# Designing a nanobody against a Blautia HPr family phosphocarrier protein

The target is an HPr family phosphocarrier protein from Blautia, or possibly one domain of it: MITFPVDLKDVNEVIDFVNLANKVDYDVDLRYGSCIYDAKSLISAMLISAARSVVMQVHADCGDEQMIREKFEKYICA

The starting nanobody, numbered sequentially rather than by an antibody scheme, is: EVQLVESGGGLVQPGGSLRLSCTASGMISSIALMGWYRQAPGNQRELAATIFSDGTTIYADSVKGRFTISRDKNTVYLQMNSLKPEDTAVYYCHLADKGSGGNYEAYWGQGTQVTVSS

Predicted starting complex, target first:
Amino acid sequence: MITFPVDLKDVNEVIDFVNLANKVDYDVDLRYGSCIYDAKSLISAMLISAARSVVMQVHADCGDEQMIREKFEKYICA
Amino acid sequence: EVQLVESGGGLVQPGGSLRLSCTASGMISSIALMGWYRQAPGNQRELAATIFSDGTTIYADSVKGRFTISRDKNTVYLQMNSLKPEDTAVYYCHLADKGSGGNYEAYWGQGTQVTVSS
């Protein structure tokens, strides 16, 4: 499992993020504290988007990390 | 292409009521949600209320108990009661449609001014 801190600045970015998540062949989750939401669900993504310190979890092998980072670069925090 | 046309904004005294409406037209496939966002001067745009296709609703804490969102087909309504000066903002209609390409597509209205002032 590969993780990235993400920032979804507004509802437009939430929608774009969900669309991108739906195009990948991995399970993708959004985590806030102990809460885990499906990143492919618009309802779930909108609920968590108001939170700070959201983490994207991608269920992929470590060999795919760079490809995933490049795809989601717009949303990944420092 | 989808167009959103809002109406119902205006000037009202504190404690008053307004009802906003927004009608979507054009090439709509499957509406996932409709809702209202608002932006006061100097602030970021924030959620006021959203209604999903399954009837689930979300309200900002600041409006719960005072605002009611409802939808009839392609028209969404926001009943705003017990209005406060803090509710003064431009209110934007929002729609997310799941298009034929499988992507959610977002649409926004031009906004309608709501002013609550004595």

Nothing here comes from a binding experiment; every structure and every outcome is a prediction.

## The binder's CDR2 and CDR3 loops

Does Thr50Val + Phe52Ile + Asn103Gln + Tyr104Thr compromise binding relative to the starting nanobody? Yes, predicted binding suffers badly. At the start, binder Phe52 rests on target Ile43 and Met46, while binder Thr50 has no steady partner. Binder Asn103 leans on target Asn19, and binder Tyr104 covers target Val18 and Leu42 and makes a backbone hydrogen bond to Asn19. The new design has no reliable pose, perhaps because it loses two aromatic rings at once.

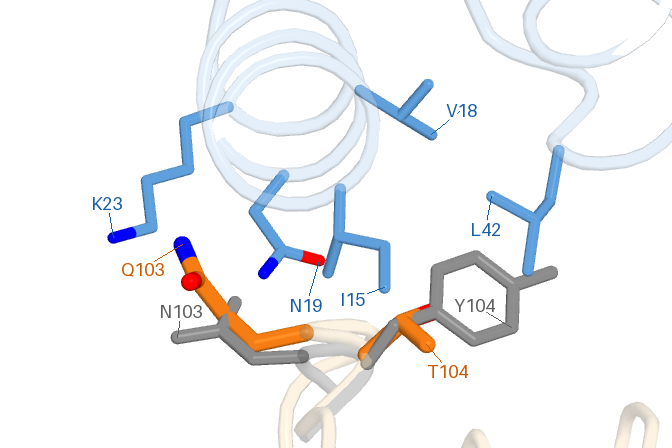
Tyr104Thr and Asn103Gln are laid onto the earlier pose near target Val18, Asn19 and Leu42, with old side chains gray, new ones orange and target residues blue. Here and below, any dashes link polar atoms that lie close in one sampled model; the text goes by what most predictions agree on, which may be fewer bonds.

Does Phe52Tyr + Ile58Leu make the binder less effective? Yes, it is predicted to bind less well. These CDR2 positions originally meet target Ile43, Met46 and Leu47. An added hydroxyl or a shifted branch may suit that greasy patch poorly, but the new complex is too uncertain to tell.

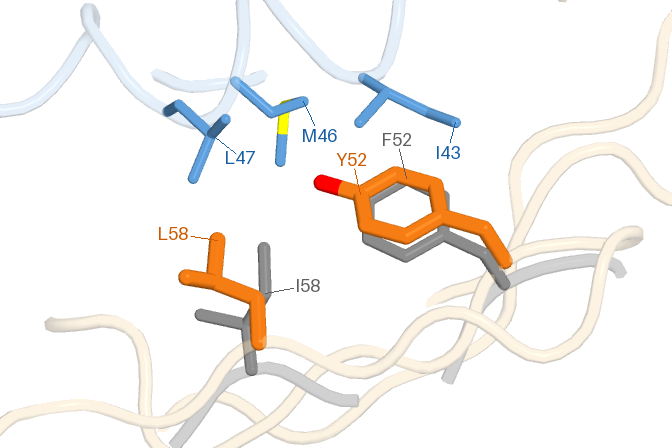
Phe52Tyr and Ile58Leu appear with target Ile43, Met46 and Leu47.

Does Lys98Glu + Tyr104Ser improve complementarity at the interface? No, modelled binding worsens greatly, and no convincing pose emerges. In the starting CDR3, Lys98 has no lasting contact, so suspicion falls on losing the Tyr104 ring from target Val18 and Leu42.

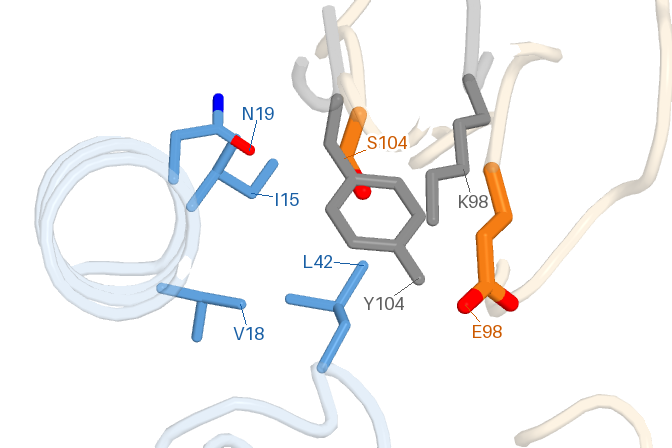
Tyr104Ser and Lys98Glu appear with target Ile15, Val18, Asn19 and Leu42.

Is it true that Phe52Ile + His94Phe changes binding very little? It is, by prediction, so the starting design stays. Binder Ile52 holds on to target Ile43 but gives up Met46. In CDR3, His94 only grazes target Val11 and Ile15, whereas Phe94 settles against Val11, and binder Trp108 gains contact with target Asn12. The gains and losses may cancel.

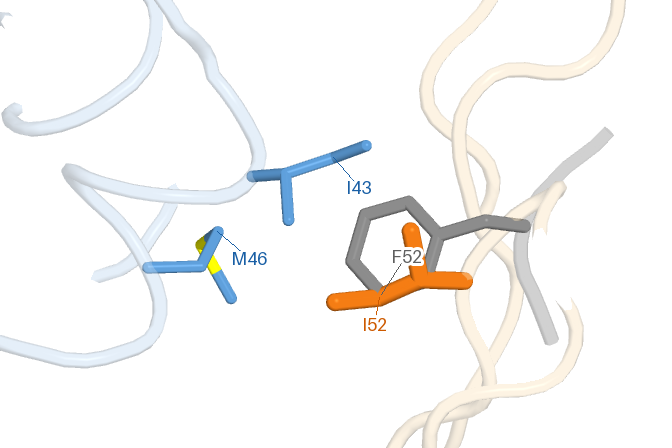
Phe52Ile appears with target Ile43 and Met46.

## Around target Ile15 and Leu42

Does Leu33Gly + Thr50Pro + Ile58Pro + Ala96Leu reduce affinity? Yes, expected affinity falls, and the pose becomes uncertain. Beforehand, Leu33 in CDR1 lies against target Leu42 and Met46, binder Ile58 meets target Leu47, and binder Ala96 brushes target Ile15 and Leu42. Glycine and proline can both disturb a beta strand, so the harm may lie in the binder's own shape.

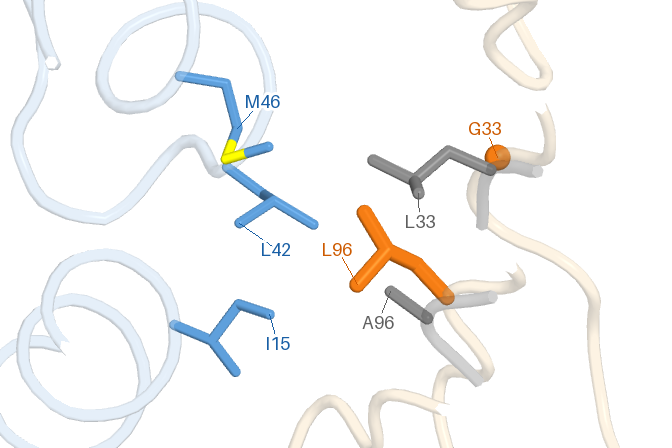
Ala96Leu and Leu33Gly appear with target Ile15, Leu42 and Met46.

Would Tyr104Ser alone outcompete the starting design? No, it is predicted to lose by a wide margin, with no dependable pose. Serine could still offer a backbone hydrogen bond to target Asn19, so this design probably relies on the tyrosine ring covering target Val18 and Leu42.

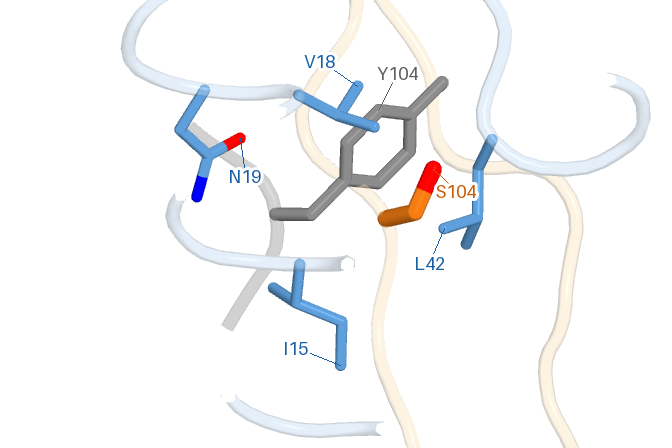
Tyr104Ser appears with target Ile15, Val18, Asn19 and Leu42.

Does Phe52Lys + Tyr104Phe compromise binding? Yes, computed binding is far poorer, and the binder cannot be placed with confidence. Binder position 104 keeps its ring and loses only a hydroxyl, while position 52 puts a charge where a ring met target Ile43 and Met46. Burying a charge is costly, which makes lysine the likelier cause, though neither swap is tested alone.

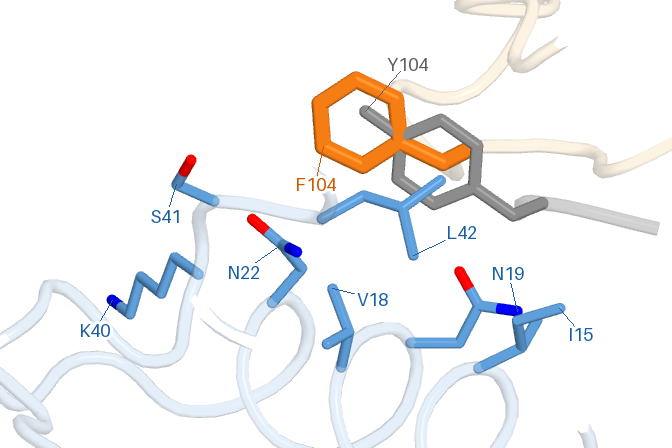
Tyr104Phe appears with target Val18, Asn19, Asn22 and Leu42.

Does Leu33Ala + His94Phe render the binder less effective? No, it is predicted to be more effective, and it becomes the best design so far. Binder Ala33 gives up leucine's contacts with target Leu42 and Met46. However, binder Phe94 presses on target Val11, Ile15 and Met46, where histidine made only light contact, and binder Phe52 now reaches target Leu42. Shrinking one side chain may make room for the rings, but the credit belongs to the pair.

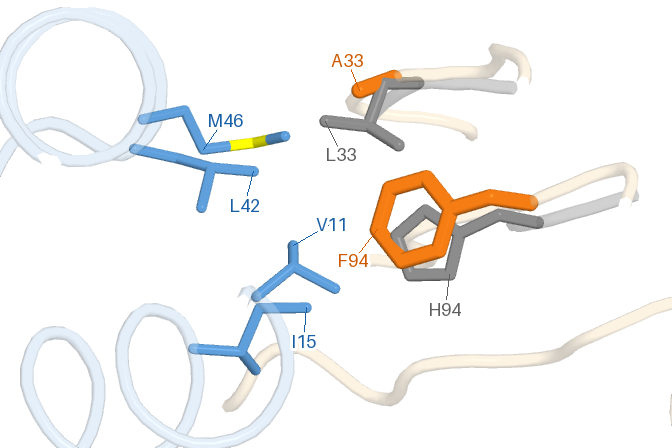
His94Phe and Leu33Ala appear with target Val11, Ile15, Leu42 and Met46.

## The surface from target Val11 to Leu47

With Ala33 and Phe94 carried forward, does Phe52Trp + Ile58Leu + Phe94Asn + Ala106Val improve the fit? No, predicted binding is much worse, with no trustworthy pose. Before the swaps, binder Phe52 and Ile58 together span target Leu42, Ile43, Met46 and Leu47, and binder Ala106 skims target Asn12 and Ile15. Tryptophan could crowd the first patch, and polar asparagine seems a poor substitute for the ring on target Val11, Ile15 and Met46.

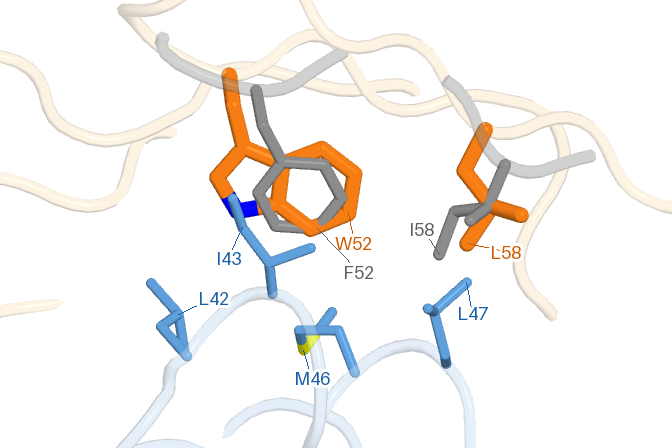
Phe52Trp and Ile58Leu appear with target Leu42, Ile43, Met46 and Leu47.

Is it true that Asp54Asn + Ile58Val makes little difference? Yes, modelled binding is about the same, and the swaps are not kept. Binder residue 54 only grazes target Ile43, charged or not. The shorter binder Val58 loses target Met46 but retains Leu47, which suggests that its Met46 contact is dispensable.

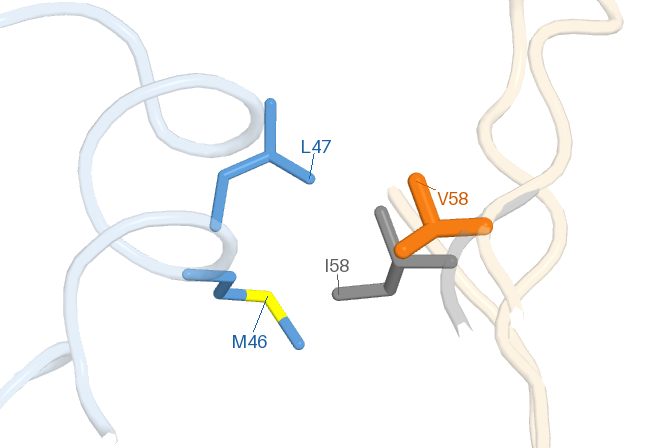
Ile58Val appears with target Met46 and Leu47.

Does Thr50Asn + Phe94Ser + Gly102Asn + Tyr104Gln reduce affinity? Yes, predicted affinity drops steeply, and no clear pose remains. In the best design so far, binder Thr50 touches target Met46 and binder Gly102 just reaches target Asn19. The larger loss probably comes from replacing binder Phe94 and Tyr104, both resting on hydrophobic target residues, with polar side chains.

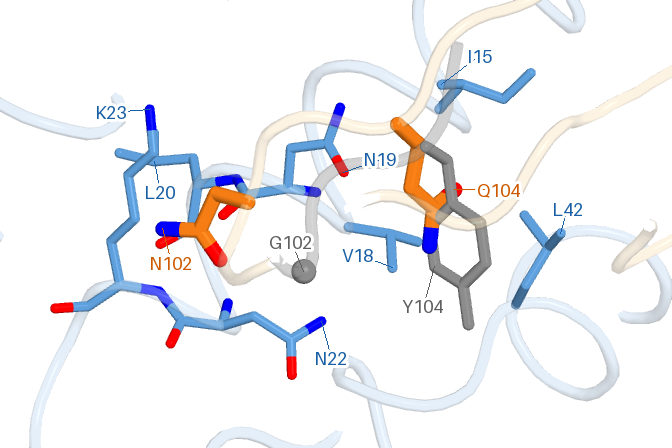
Tyr104Gln and Gly102Asn are laid onto the earlier pose near target Val18, Asn19 and Leu42.

Would Phe94Leu outcompete the best design so far? Yes, the prediction is that it would, and Leu94 is carried forward. Phenylalanine sits firmly on target Val11, Ile15 and Met46, while leucine only brushes Val11 and Met46. The contacts do not explain this gain.

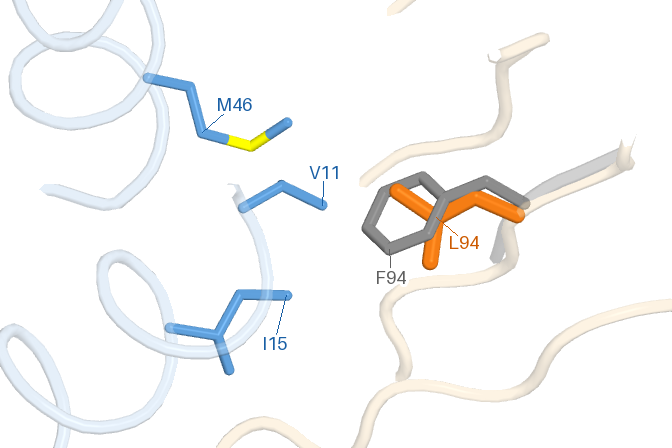
Phe94Leu appears with target Val11, Ile15 and Met46.

## The loops facing target Asn19 and Leu42

With Ala33 and Leu94 in place, does Tyr104Ser compromise binding? Yes, the predicted loss is again large, and the pose is unresolved. Binder Tyr104 lies across target Val18, Asn19 and Leu42 here, and apparently nothing else in this design makes up for its ring.

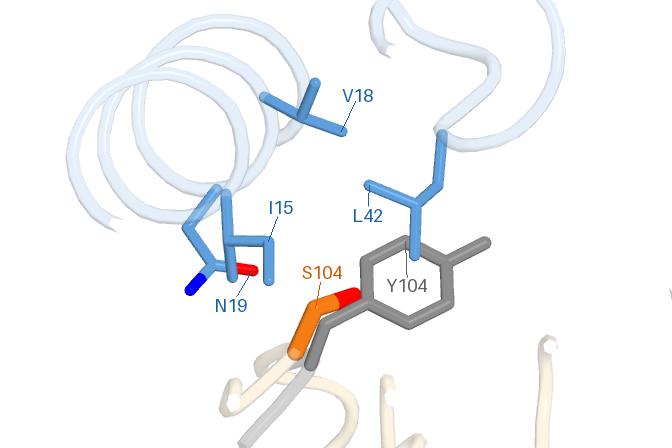
Tyr104Ser appears with target Ile15, Val18, Asn19 and Leu42.

Does Phe52Ile + Leu94Phe + Lys98Glu + Tyr104Ser make the binder less effective? No, it is computed to be more effective, and all four swaps are carried forward. The binder shifts on the target. Its Glu98, unlike the lysine, lies against target Leu42 and hydrogen bonds to that residue's backbone. Binder Ser104 loses the ring's packing but keeps the backbone hydrogen bond to target Asn19, while binder Asn103 stops packing there. Binder Ile52 covers target Met46 and Leu47 in place of Leu42, Ile43 and Met46, and binder Phe94 firms up contact with target Val11 and Met46. In CDR1, Ala32 now meets target Leu42 and Ile43, and Ala33 meets target Met46.

Recall that Lys98Glu + Tyr104Ser does badly in the starting design. The same pair now sits alongside binder Ala33, Ile52 and Phe94, which plausibly allow a pose where other residues take over the tyrosine's work on target Leu42.

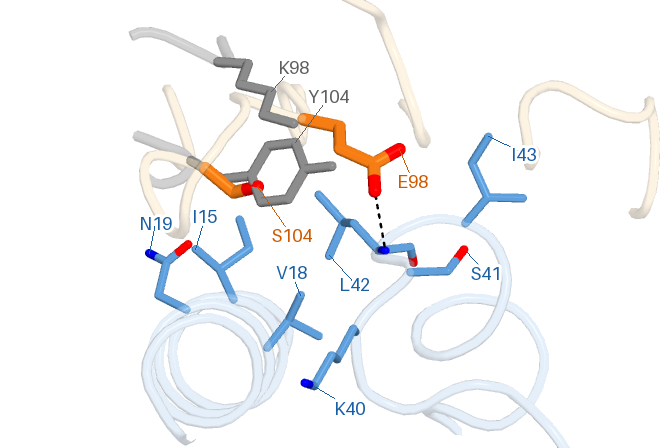
Tyr104Ser and Lys98Glu appear with target Val18, Asn19, Ser41, Leu42 and Ile43.

Does Ala32Tyr + Ile52Leu + Asn103Ser + Glu105Ala improve complementarity? No, predicted binding worsens sharply, leaving no credible pose. Binder Ala32 is already against target Leu42 and Ile43, so tyrosine may not fit. The blame is uncertain, because the swaps also alter binder Ile52 on target Met46 and Leu47, binder Asn103 with its backbone hydrogen bond to target Asn19, and binder Glu105 near target Ile15.

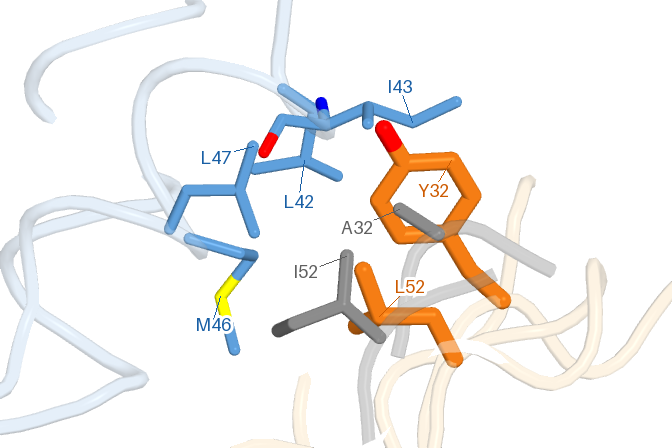
Ala32Tyr and Ile52Leu appear with target Leu42, Ile43, Met46 and Leu47.

## The core and rim of the interface

Is it true that Phe94Leu changes binding very little in the shifted pose? No, modelled binding deteriorates, so Phe94 stays. Leucine keeps target Val11 but loses Met46. In the binder's framework, Tyr37 also loses its contact with target Asp10 and its hydrogen bond to the Val11 backbone, and Trp108 no longer packs against target Asn12. The same swap helps in the earlier design, so the best side chain here seems to depend on its surroundings.

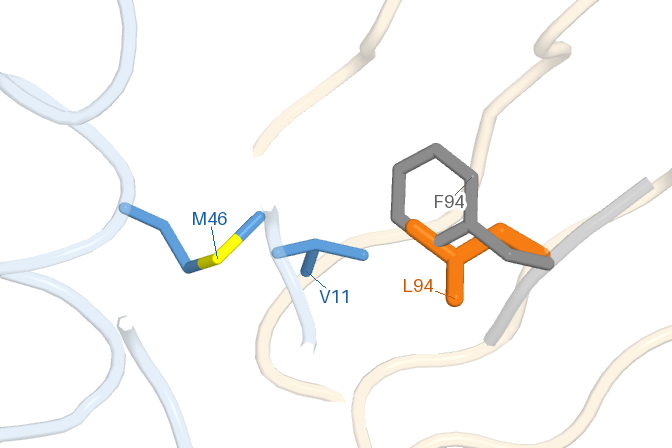
Phe94Leu appears with target Val11 and Met46.

Does Glu105Asp reduce affinity? No, expected affinity stays about level, and Glu105 is retained. Either acid at this CDR3 position makes only glancing contact with target Ile15, so there is probably little to lose by shortening it.

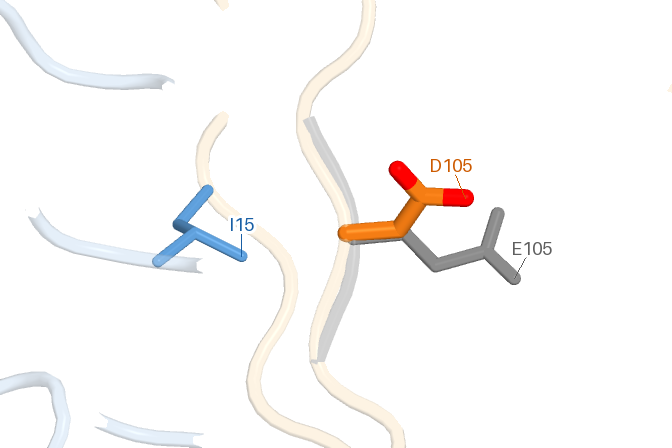
Glu105Asp appears with target Ile15.

Would Glu98Leu outcompete the best design so far? No, it is predicted to lose. Leucine still rests on target Leu42, but its side chain cannot hydrogen bond to the backbone, and binder Ala32 loses contact with target Ile43. This suggests that the glutamate's polar tip matters even beside a hydrophobic residue.

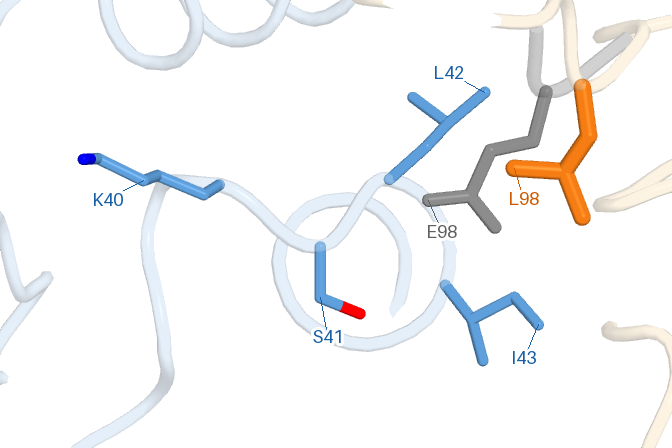
Glu98Leu appears with target Lys40, Ser41, Leu42 and Ile43.

Does Ile52Phe + Glu98Lys compromise binding? Yes, restoring these two starting residues greatly weakens predicted binding. Binder Phe52 adds target Ile43 to its contacts and binder Ala96 gains target Met46, but binder Thr56 loses target Leu47. Binder Lys98 hardly reaches target Leu42 and lacks the hydrogen bond. That loss plausibly outweighs the added packing, although the two swaps are not separated.

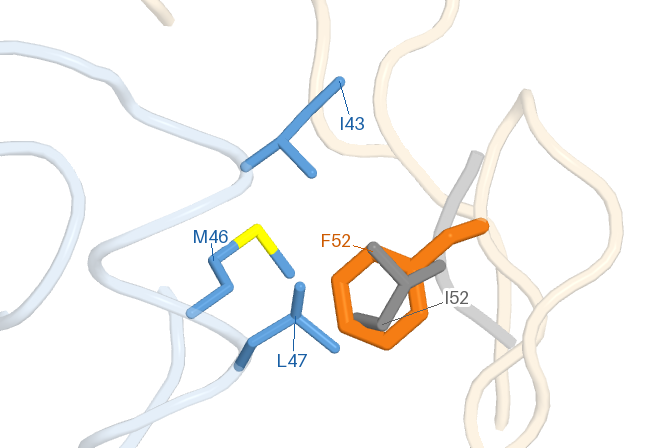
Ile52Phe appears with target Ile43, Met46 and Leu47.

## The whole interface

The best design overall carries Leu33Ala + Phe52Ile + His94Phe + Lys98Glu + Tyr104Ser. It is predicted to bind far better than the start, with moderate confidence in its modelled interface.

Its sequence is: EVQLVESGGGLVQPGGSLRLSCTASGMISSIAAMGWYRQAPGNQRELAATIISDGTTIYADSVKGRFTISRDKNTVYLQMNSLKPEDTAVYYCFLADEGSGGNSEAYWGQGTQVTVSS

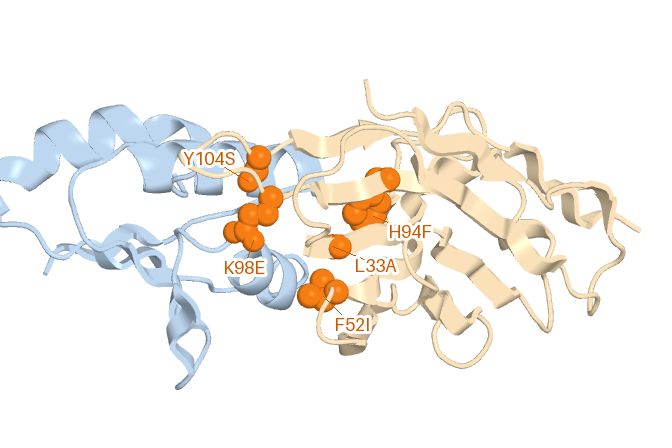
The final complex shows the target in pale blue and the binder in pale orange, with side chains that differ from the start as orange spheres.

The predictions favor a binder that covers the target's hydrophobic helical surface and adds a few well-placed hydrogen bonds. Small alanines at binder positions 32 and 33 fit against target Leu42, Ile43 and Met46. Binder Ile52, Thr56 and Ile58 gather around target Leu47. Binder Phe94 bridges target Val11 and Met46, while framework Tyr37 and Trp108 hold the target's Asp10 to Asn12 stretch. Among the polar contacts, binder Glu98 bonds to the backbone of target Leu42, and binder residues 103 and 104 make backbone bonds to target Asn19. Conservative swaps at binder positions 54 and 105 appear to matter little.

In this pose, the predictions argue against leucine at binder position 94 and against giving up the hydrogen bond at 98. Less certainly, since these swaps come in groups, they disfavor bulk at 32, a charge at 52 and small polar residues at 94. They also favor keeping tyrosine at 104 unless the rest of the binder changes to cover target Leu42 another way.